The target is cytochrome c from Hyphomicrobiales.

Target sequence: MNFTKTVAAAAIILATAAGAFAHSGAKGVVKERMELMKDIARQMKIVGGMVKGEAQFDAGAMSRAALAIASHADEIPQYFPEGSLEAPSEALPVIWKDWDTFLELTDDFQEKAIALSKSAASATDVAAIRPQFLELGKTCSTCHREFRKAD

Starting 90-residue minibinder: MEELFEFFEEKLEQLMNGEISEDEFRREMLRELEEMHRRYPNDERIQEVLEEMIRILRVLGYEELKNAILLFYLQVRLHQRRQRRRNRRQ

Here is the predicted structure of the unmutated complex.
Amino acid sequence: MNFTKTVAAAAIILATAAGAFAHSGAKGVVKERMELMKDIARQMKIVGGMVKGEAQFDAGAMSRAALAIASHADEIPQYFPEGSLEAPSEALPVIWKDWDTFLELTDDFQEKAIALSKSAASATDVAAIRPQFLELGKTCSTCHREFRKAD
Amino acid sequence: MEELFEFFEEKLEQLMNGEISEDEFRREMLRELEEMHRRYPNDERIQEVLEEMIRILRVLGYEELKNAILLFYLQVRLHQRRQRRRNRRQ
């Protein structure tokens, strides 16, 4: 049993009331990674809301959101087994041709989320955090531009 | 390192179940971390992460400690994953 899965399982147990929402129309691994990406987006919105002044800065909440992002980022590669392109997947098959690049981007994303979690824990002013959040957001865009179907 | 994280998982579960006290948990975790500190004498990144975790264990309450352990785990996994990728390019 993996430490990450054990700690994540404790957090998931607290969120099991939301588990009934897991039927989003996708099946198997594609459904699971779409839910993972939705969770990441939710955490990015929590951080972004504080950065943009739409919510009051809360250092603990920001640190926990960034930690959740880092934890999710650790799992991203296992949700992309080769050939997992069944509908409604938006992933591009080039992921597996450029797998090392995909992994490097995922690692960079996780590294920035880890750094944000650490910085937020000791921050008294959101202005000090804003550049780190922007750099984190750029890794989202870079990966989606390279590996996700255009809108 | 996987044995280390299995140890942490076991001790955290024991603490949550009331099988060991917070003081026992802290002592056992510190002992194991100090042993790992000696095992990786030449990896500065691992040393920095282990030293940070040792410092944190001495002062944090239970909920913050769980978060610190997860953060430690993720940092080590990221470092080792990157190191393996670099070594593969031989």

The structures and binding effects described here were inferred by computation, and none was observed in an experiment.

The first step changed Met36 to Glu in the binder's second helix, where methionine had no stable contact with the target. The design ranked level with the start, which remained the template. The binder settled somewhat differently, but glutamate also stayed off the interface, which probably explains the tolerance.

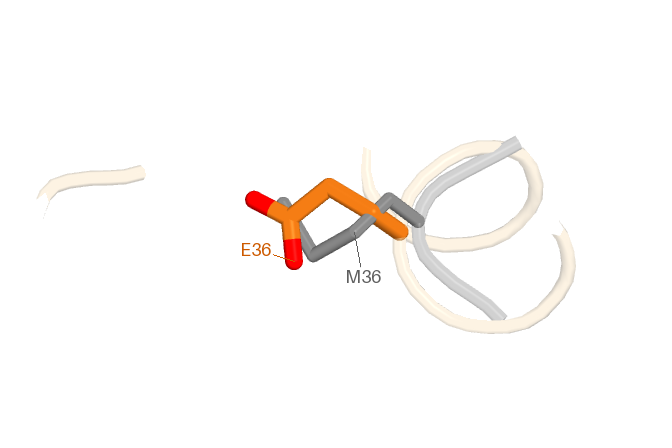
Met36 to Glu, with no target residue near enough to draw; close-ups show old side chains in gray, new ones in orange and target residues in blue. Dashes in these pictures mark polar contacts in a single prediction; the discussion ignores those that don't recur across predictions.

Step 2 changed Ile69 to Phe, at a position in the binder's fourth helix with no lasting target contact. Predicted binding was essentially unchanged. The binder moved, but the larger ring found no partner on the target.

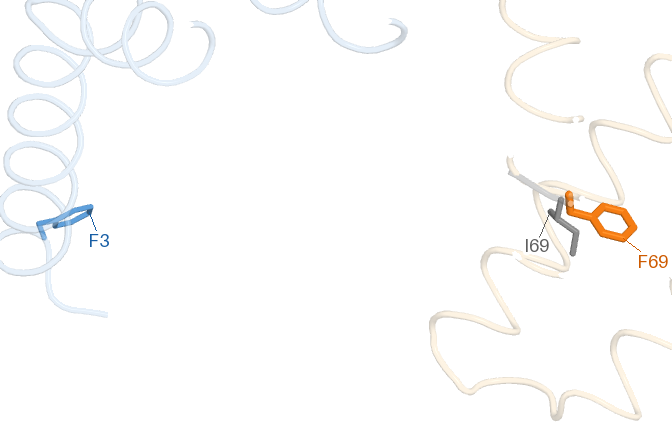
Ile69 to Phe, with target Phe3.

Step 3 combined Glu34 to Ile, Met36 to Glu, Asn67 to Asp and Gln75 to Glu. The first two positions made no regular target contact. Asn67 rested on target Leu67, while Gln75 lay against target Ile114 and hydrogen-bonded to target Lys118. This design outperformed the template in silico and replaced it. Asp67 and Glu75 kept that packing, and the hydrogen bond to the lysine became a salt bridge. The charge pairing is a plausible source of the gain, though the edit was not tested alone.

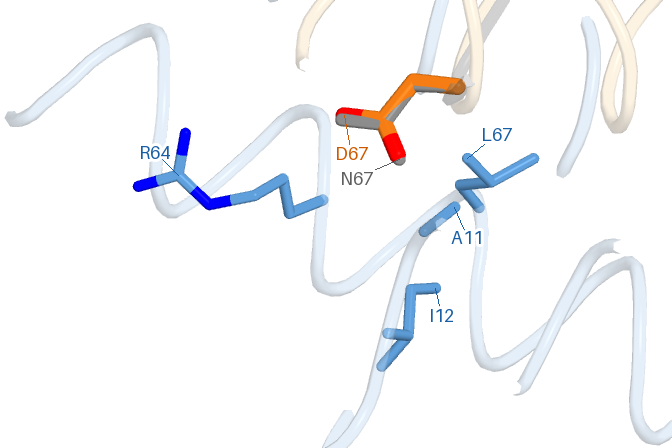
Asn67 to Asp, with target Ala11, Ile12, Arg64 and Leu67.

In step 4, the edit was Leu74 to Asn, replacing a side chain seated against target Ala70, Ser71 and Asp74. The design scored about even with the template and was not kept. Asparagine touched target Ala70 and Ile114 and hydrogen-bonded to target Ser71 and Gln110. As the binder shifted, its Asp67 moved from target Leu67 to Arg64, and its Leu71 left target Ile114. New polar bonds may have offset the lost packing.

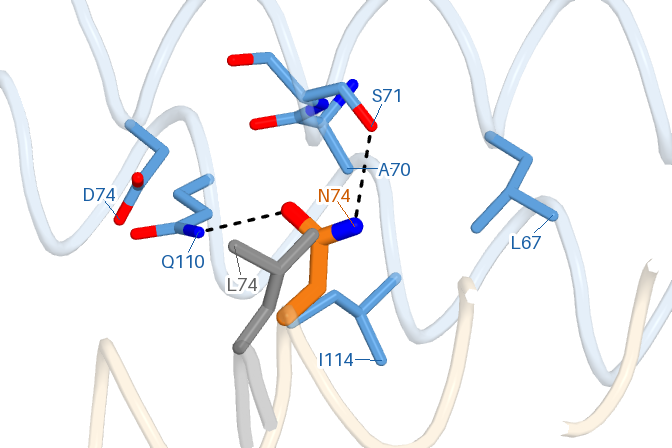
Leu74 to Asn, with target Ala70, Ser71, Gln110 and Ile114 among the residues shown.

Step 5 joined Phe8 to Met, Ile69 to Ser, Leu74 to Gln and Arg85 to Gln. Phe8 had no target partner, Ile69 now touched target Val7, and Leu74 sat as before. Arg85 lay along target Leu103 and Glu104 and formed a salt bridge with target Asp107. The result was a far poorer predicted binder. Gln74 hydrogen-bonded to target Gln110, but Ser69 lost its contact, Gln85 only grazed the target, and binder Asp67 and Leu70 came away from target Leu67. Losing the arginine's salt bridge and this packing probably hurt, although no single edit can be blamed.

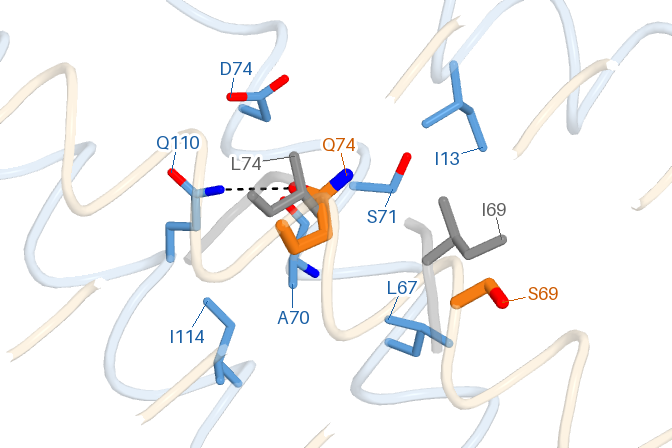
Leu74 to Gln and Ile69 to Ser, with nearby target residues including Ile13, Ser71 and Gln110.

Step 6 changed Lys66 to Tyr, where the lysine had only brushed target Val7. The design ranked neither higher nor lower. Tyrosine made no lasting contact. A repositioning gave binder Leu74 a backbone hydrogen bond to target Gln110 and separated binder Arg45 from the similarly charged target Lys118, without evident benefit.

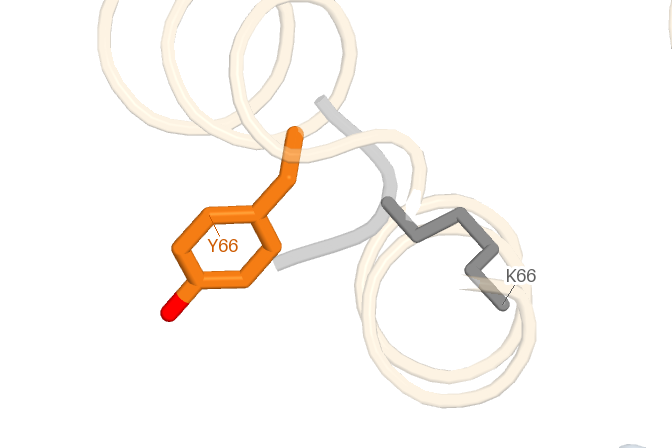
Lys66 to Tyr, with no target residue within drawing range.

Step 7 brought together Arg27 to Glu, Lys66 to Phe, Asp67 to Pro and Leu71 to Val. Arg27 was off the interface, Lys66 skimmed target Val7, Asp67 rested on target Leu67, and Leu71 spanned target Leu67, Ile114 and Lys118. The design scored far below the template. Glu27 and Phe66 made no stable contact, Pro67 hardly reached target Leu67, and the shorter Val71 lost target Ile114. Binder Leu74 also left target Ser71. Thinner hydrophobic packing and a proline straining the binding helix are likely causes, but were not separated.

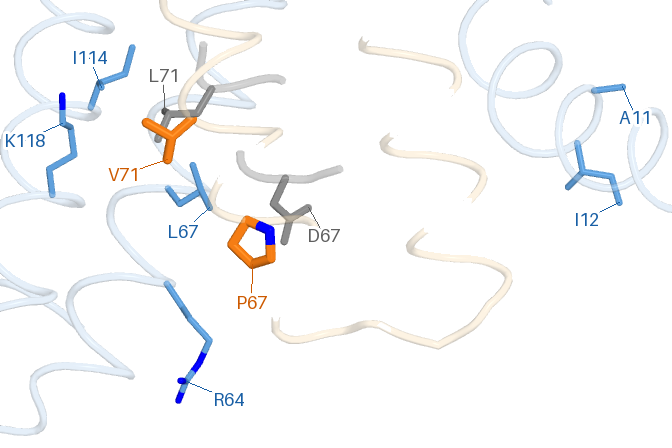
Leu71 to Val and Asp67 to Pro, with target Leu67, Ile114 and Lys118 among the residues shown.

The edits in step 8 were Glu9 to Ile, Lys66 to Phe, Ile69 to Phe and Leu74 to Asn. Glu9 had no target partner, Lys66 and Ile69 bordered target Val7, and Leu74 met target Ala70, Ser71 and Asp74. This combination was expected to be a weaker binder. Ile9 touched target Lys5, neither phenylalanine held a contact, and Asn74 repeated its earlier hydrogen bonds. The edits at 69 and 74 had each been neutral alone, and the contacts do not clearly explain the decline.

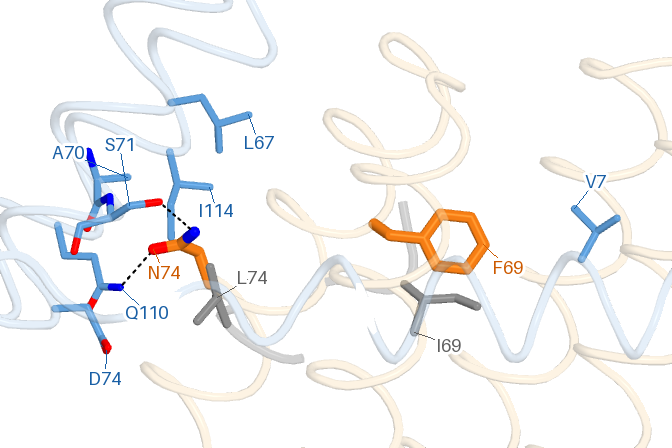
Leu74 to Asn and Ile69 to Phe, with target residues including Val7, Ser71 and Gln110.

Step 9 changed Phe5 to Ser in the binder's first helix, at a position without a persistent target contact. The design underperformed in silico. Serine made no contact either, so the interface offers no explanation; the ring may have supported the binder's own fold.

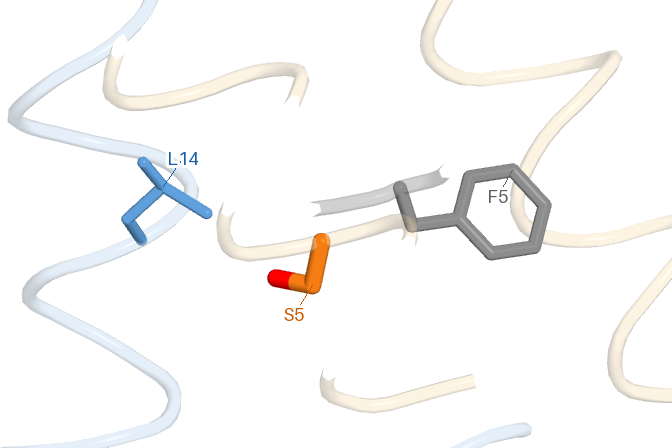
Phe5 to Ser, with target Leu14.

Step 10 changed Arg89 to Lys near the binder's C-terminus, where arginine lightly touched target Asp100 and Glu104. The two designs ranked about equally, and the template stayed. Lysine settled against target Asp100, suggesting that either positive side chain suited this acidic edge.

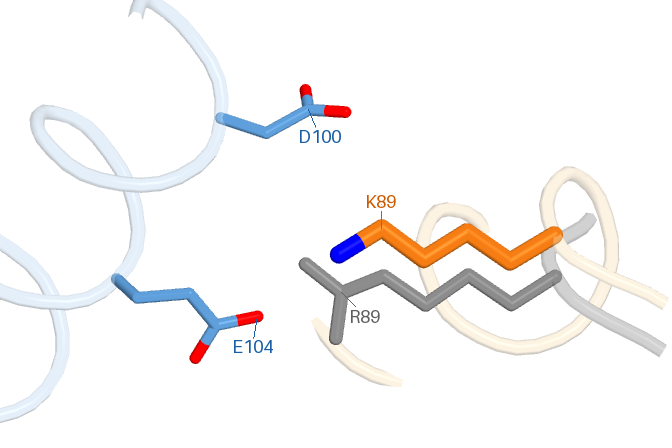
Arg89 to Lys, with target Asp100 and Glu104.

In step 11, Glu9 to Asp shortened a binder side chain that did not engage the target. The ranking hardly moved. Aspartate kept the charge and likewise found no partner, so there was probably little to gain or lose.

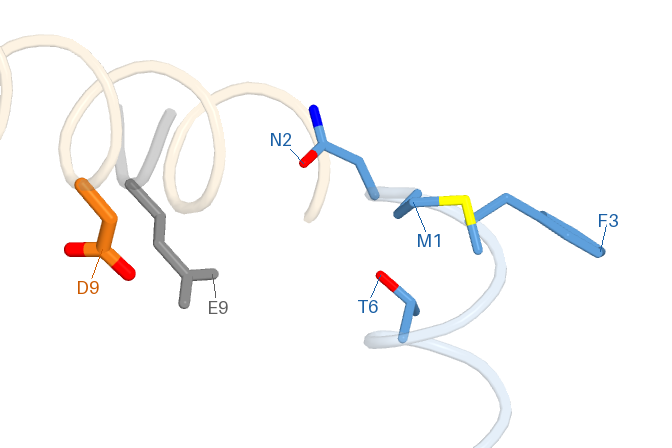
Glu9 to Asp, with target Met1, Asn2, Phe3 and Thr6.

Step 12 changed Met16 to Gln, another first-helix position with no regular target contact. The design ranked higher and became the template. Glutamine only grazed target Ala10, which does little to explain the gain. A polar side chain may simply have suited this spot on the binder better.

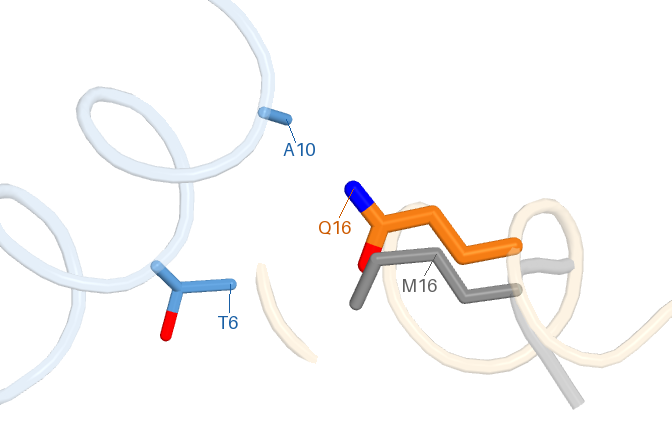
Met16 to Gln, with target Thr6 and Ala10.

Step 13 changed Asp67 to Glu, lengthening the binder side chain that rested on target Leu67. Predicted binding stayed about the same, and aspartate was retained. Glutamate reached target Arg64 as well, but without forming a salt bridge, which may be why the extra reach added little.

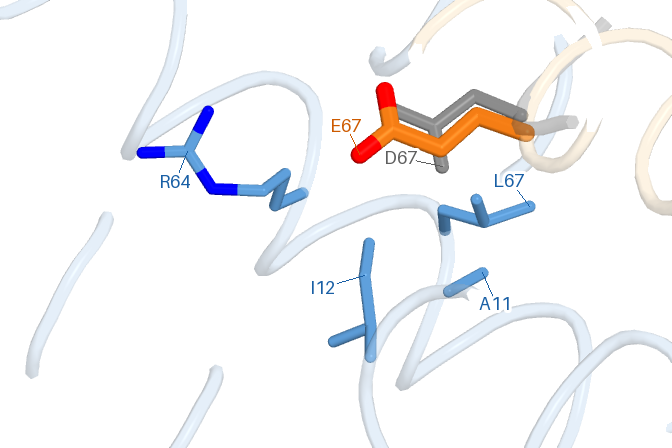
Asp67 to Glu, with target Ala11, Ile12, Arg64 and Leu67.

Step 14 made the edit Lys66 to Phe on its own, removing the lysine's faint contact with target Val7. This design was a better predicted binder and became the template. Phenylalanine held no target contact, but the binder shifted. Its Arg82 gained a salt bridge with target Asp107, its Leu74 backbone bonded to target Gln110, and its Arg45 moved away from target Lys118. Tyrosine had produced the latter two changes on an earlier template without a gain, so the added salt bridge is the likelier, if indirect, explanation.

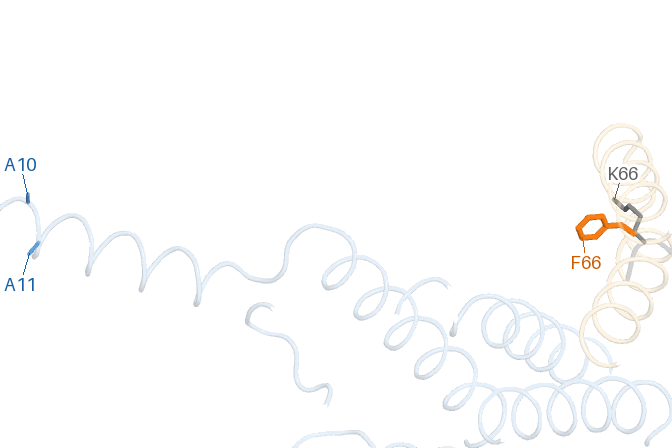
Lys66 to Phe, with target Ala10 and Ala11.

Step 15 changed Arg81 to Tyr. The arginine had formed salt bridges with target Asp74 and Asp107 and a hydrogen bond with target Gln110. The design ranked far lower. Tyrosine made only glancing contact with target Asp74, and the binder's backbone bond to target Gln110 disappeared. A neutral ring apparently could not replace a positive group bridging the aspartates.

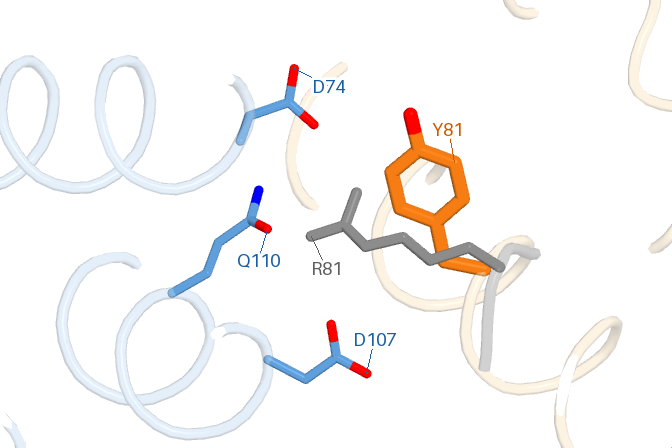
Arg81 to Tyr, with target Asp74, Asp107 and Gln110.

In step 16, Leu78 to Glu replaced a binder side chain nestled against target Asp107 and Glu111. The result was expected to be a much weaker binder. Glutamate placed a negative charge beside both acids, and the backbone bond to target Gln110 was again lost. Repulsion and lost packing probably acted together.

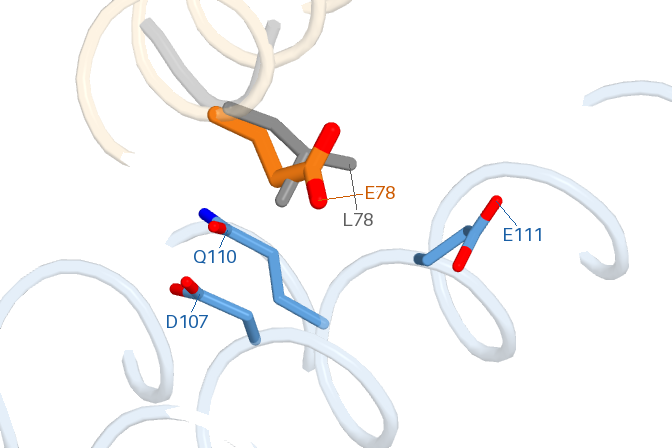
Leu78 to Glu, with target Asp107, Gln110 and Glu111.

The best design came from step 14, carrying Met16 to Gln, Glu34 to Ile, Met36 to Glu, Lys66 to Phe, Asn67 to Asp and Gln75 to Glu. It ranked far above the start, and its interface was predicted with confidence.

Final sequence: MEELFEFFEEKLEQLQNGEISEDEFRREMLRELIEEHRRYPNDERIQEVLEEMIRILRVLGYEELFDAILLFYLEVRLHQRRQRRRNRRQ

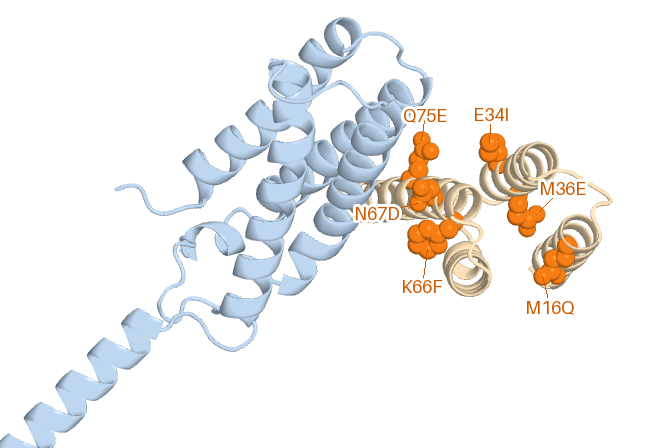
The final complex, with the target in pale blue, the binder in pale orange and side chains that differ from the start as orange spheres.

The predictions favored a binder whose fourth helix matched the target's hydrophobic and acidic patches. Binder Leu70 and Leu71 covered target Leu67, with Leu71 extending to target Ile114, and binder Glu75 paired with target Lys118. Position 74 accepted leucine or asparagine, and position 67 aspartate or glutamate. Binder Arg77, Arg81, Arg82 and Arg85 supplied positive charge to target Asp74, Asp107 and Glu111, with Leu78 providing uncharged packing among them and position 89 taking arginine or lysine. Away from the main interface, the predictions preferred Gln16, Phe66 and an intact Phe5. They argued most clearly against an acid at 78 or replacing Arg81 with tyrosine and, on the evidence of combined edits only, against proline at 67, a shorter side chain at 71 or a neutral one at 85.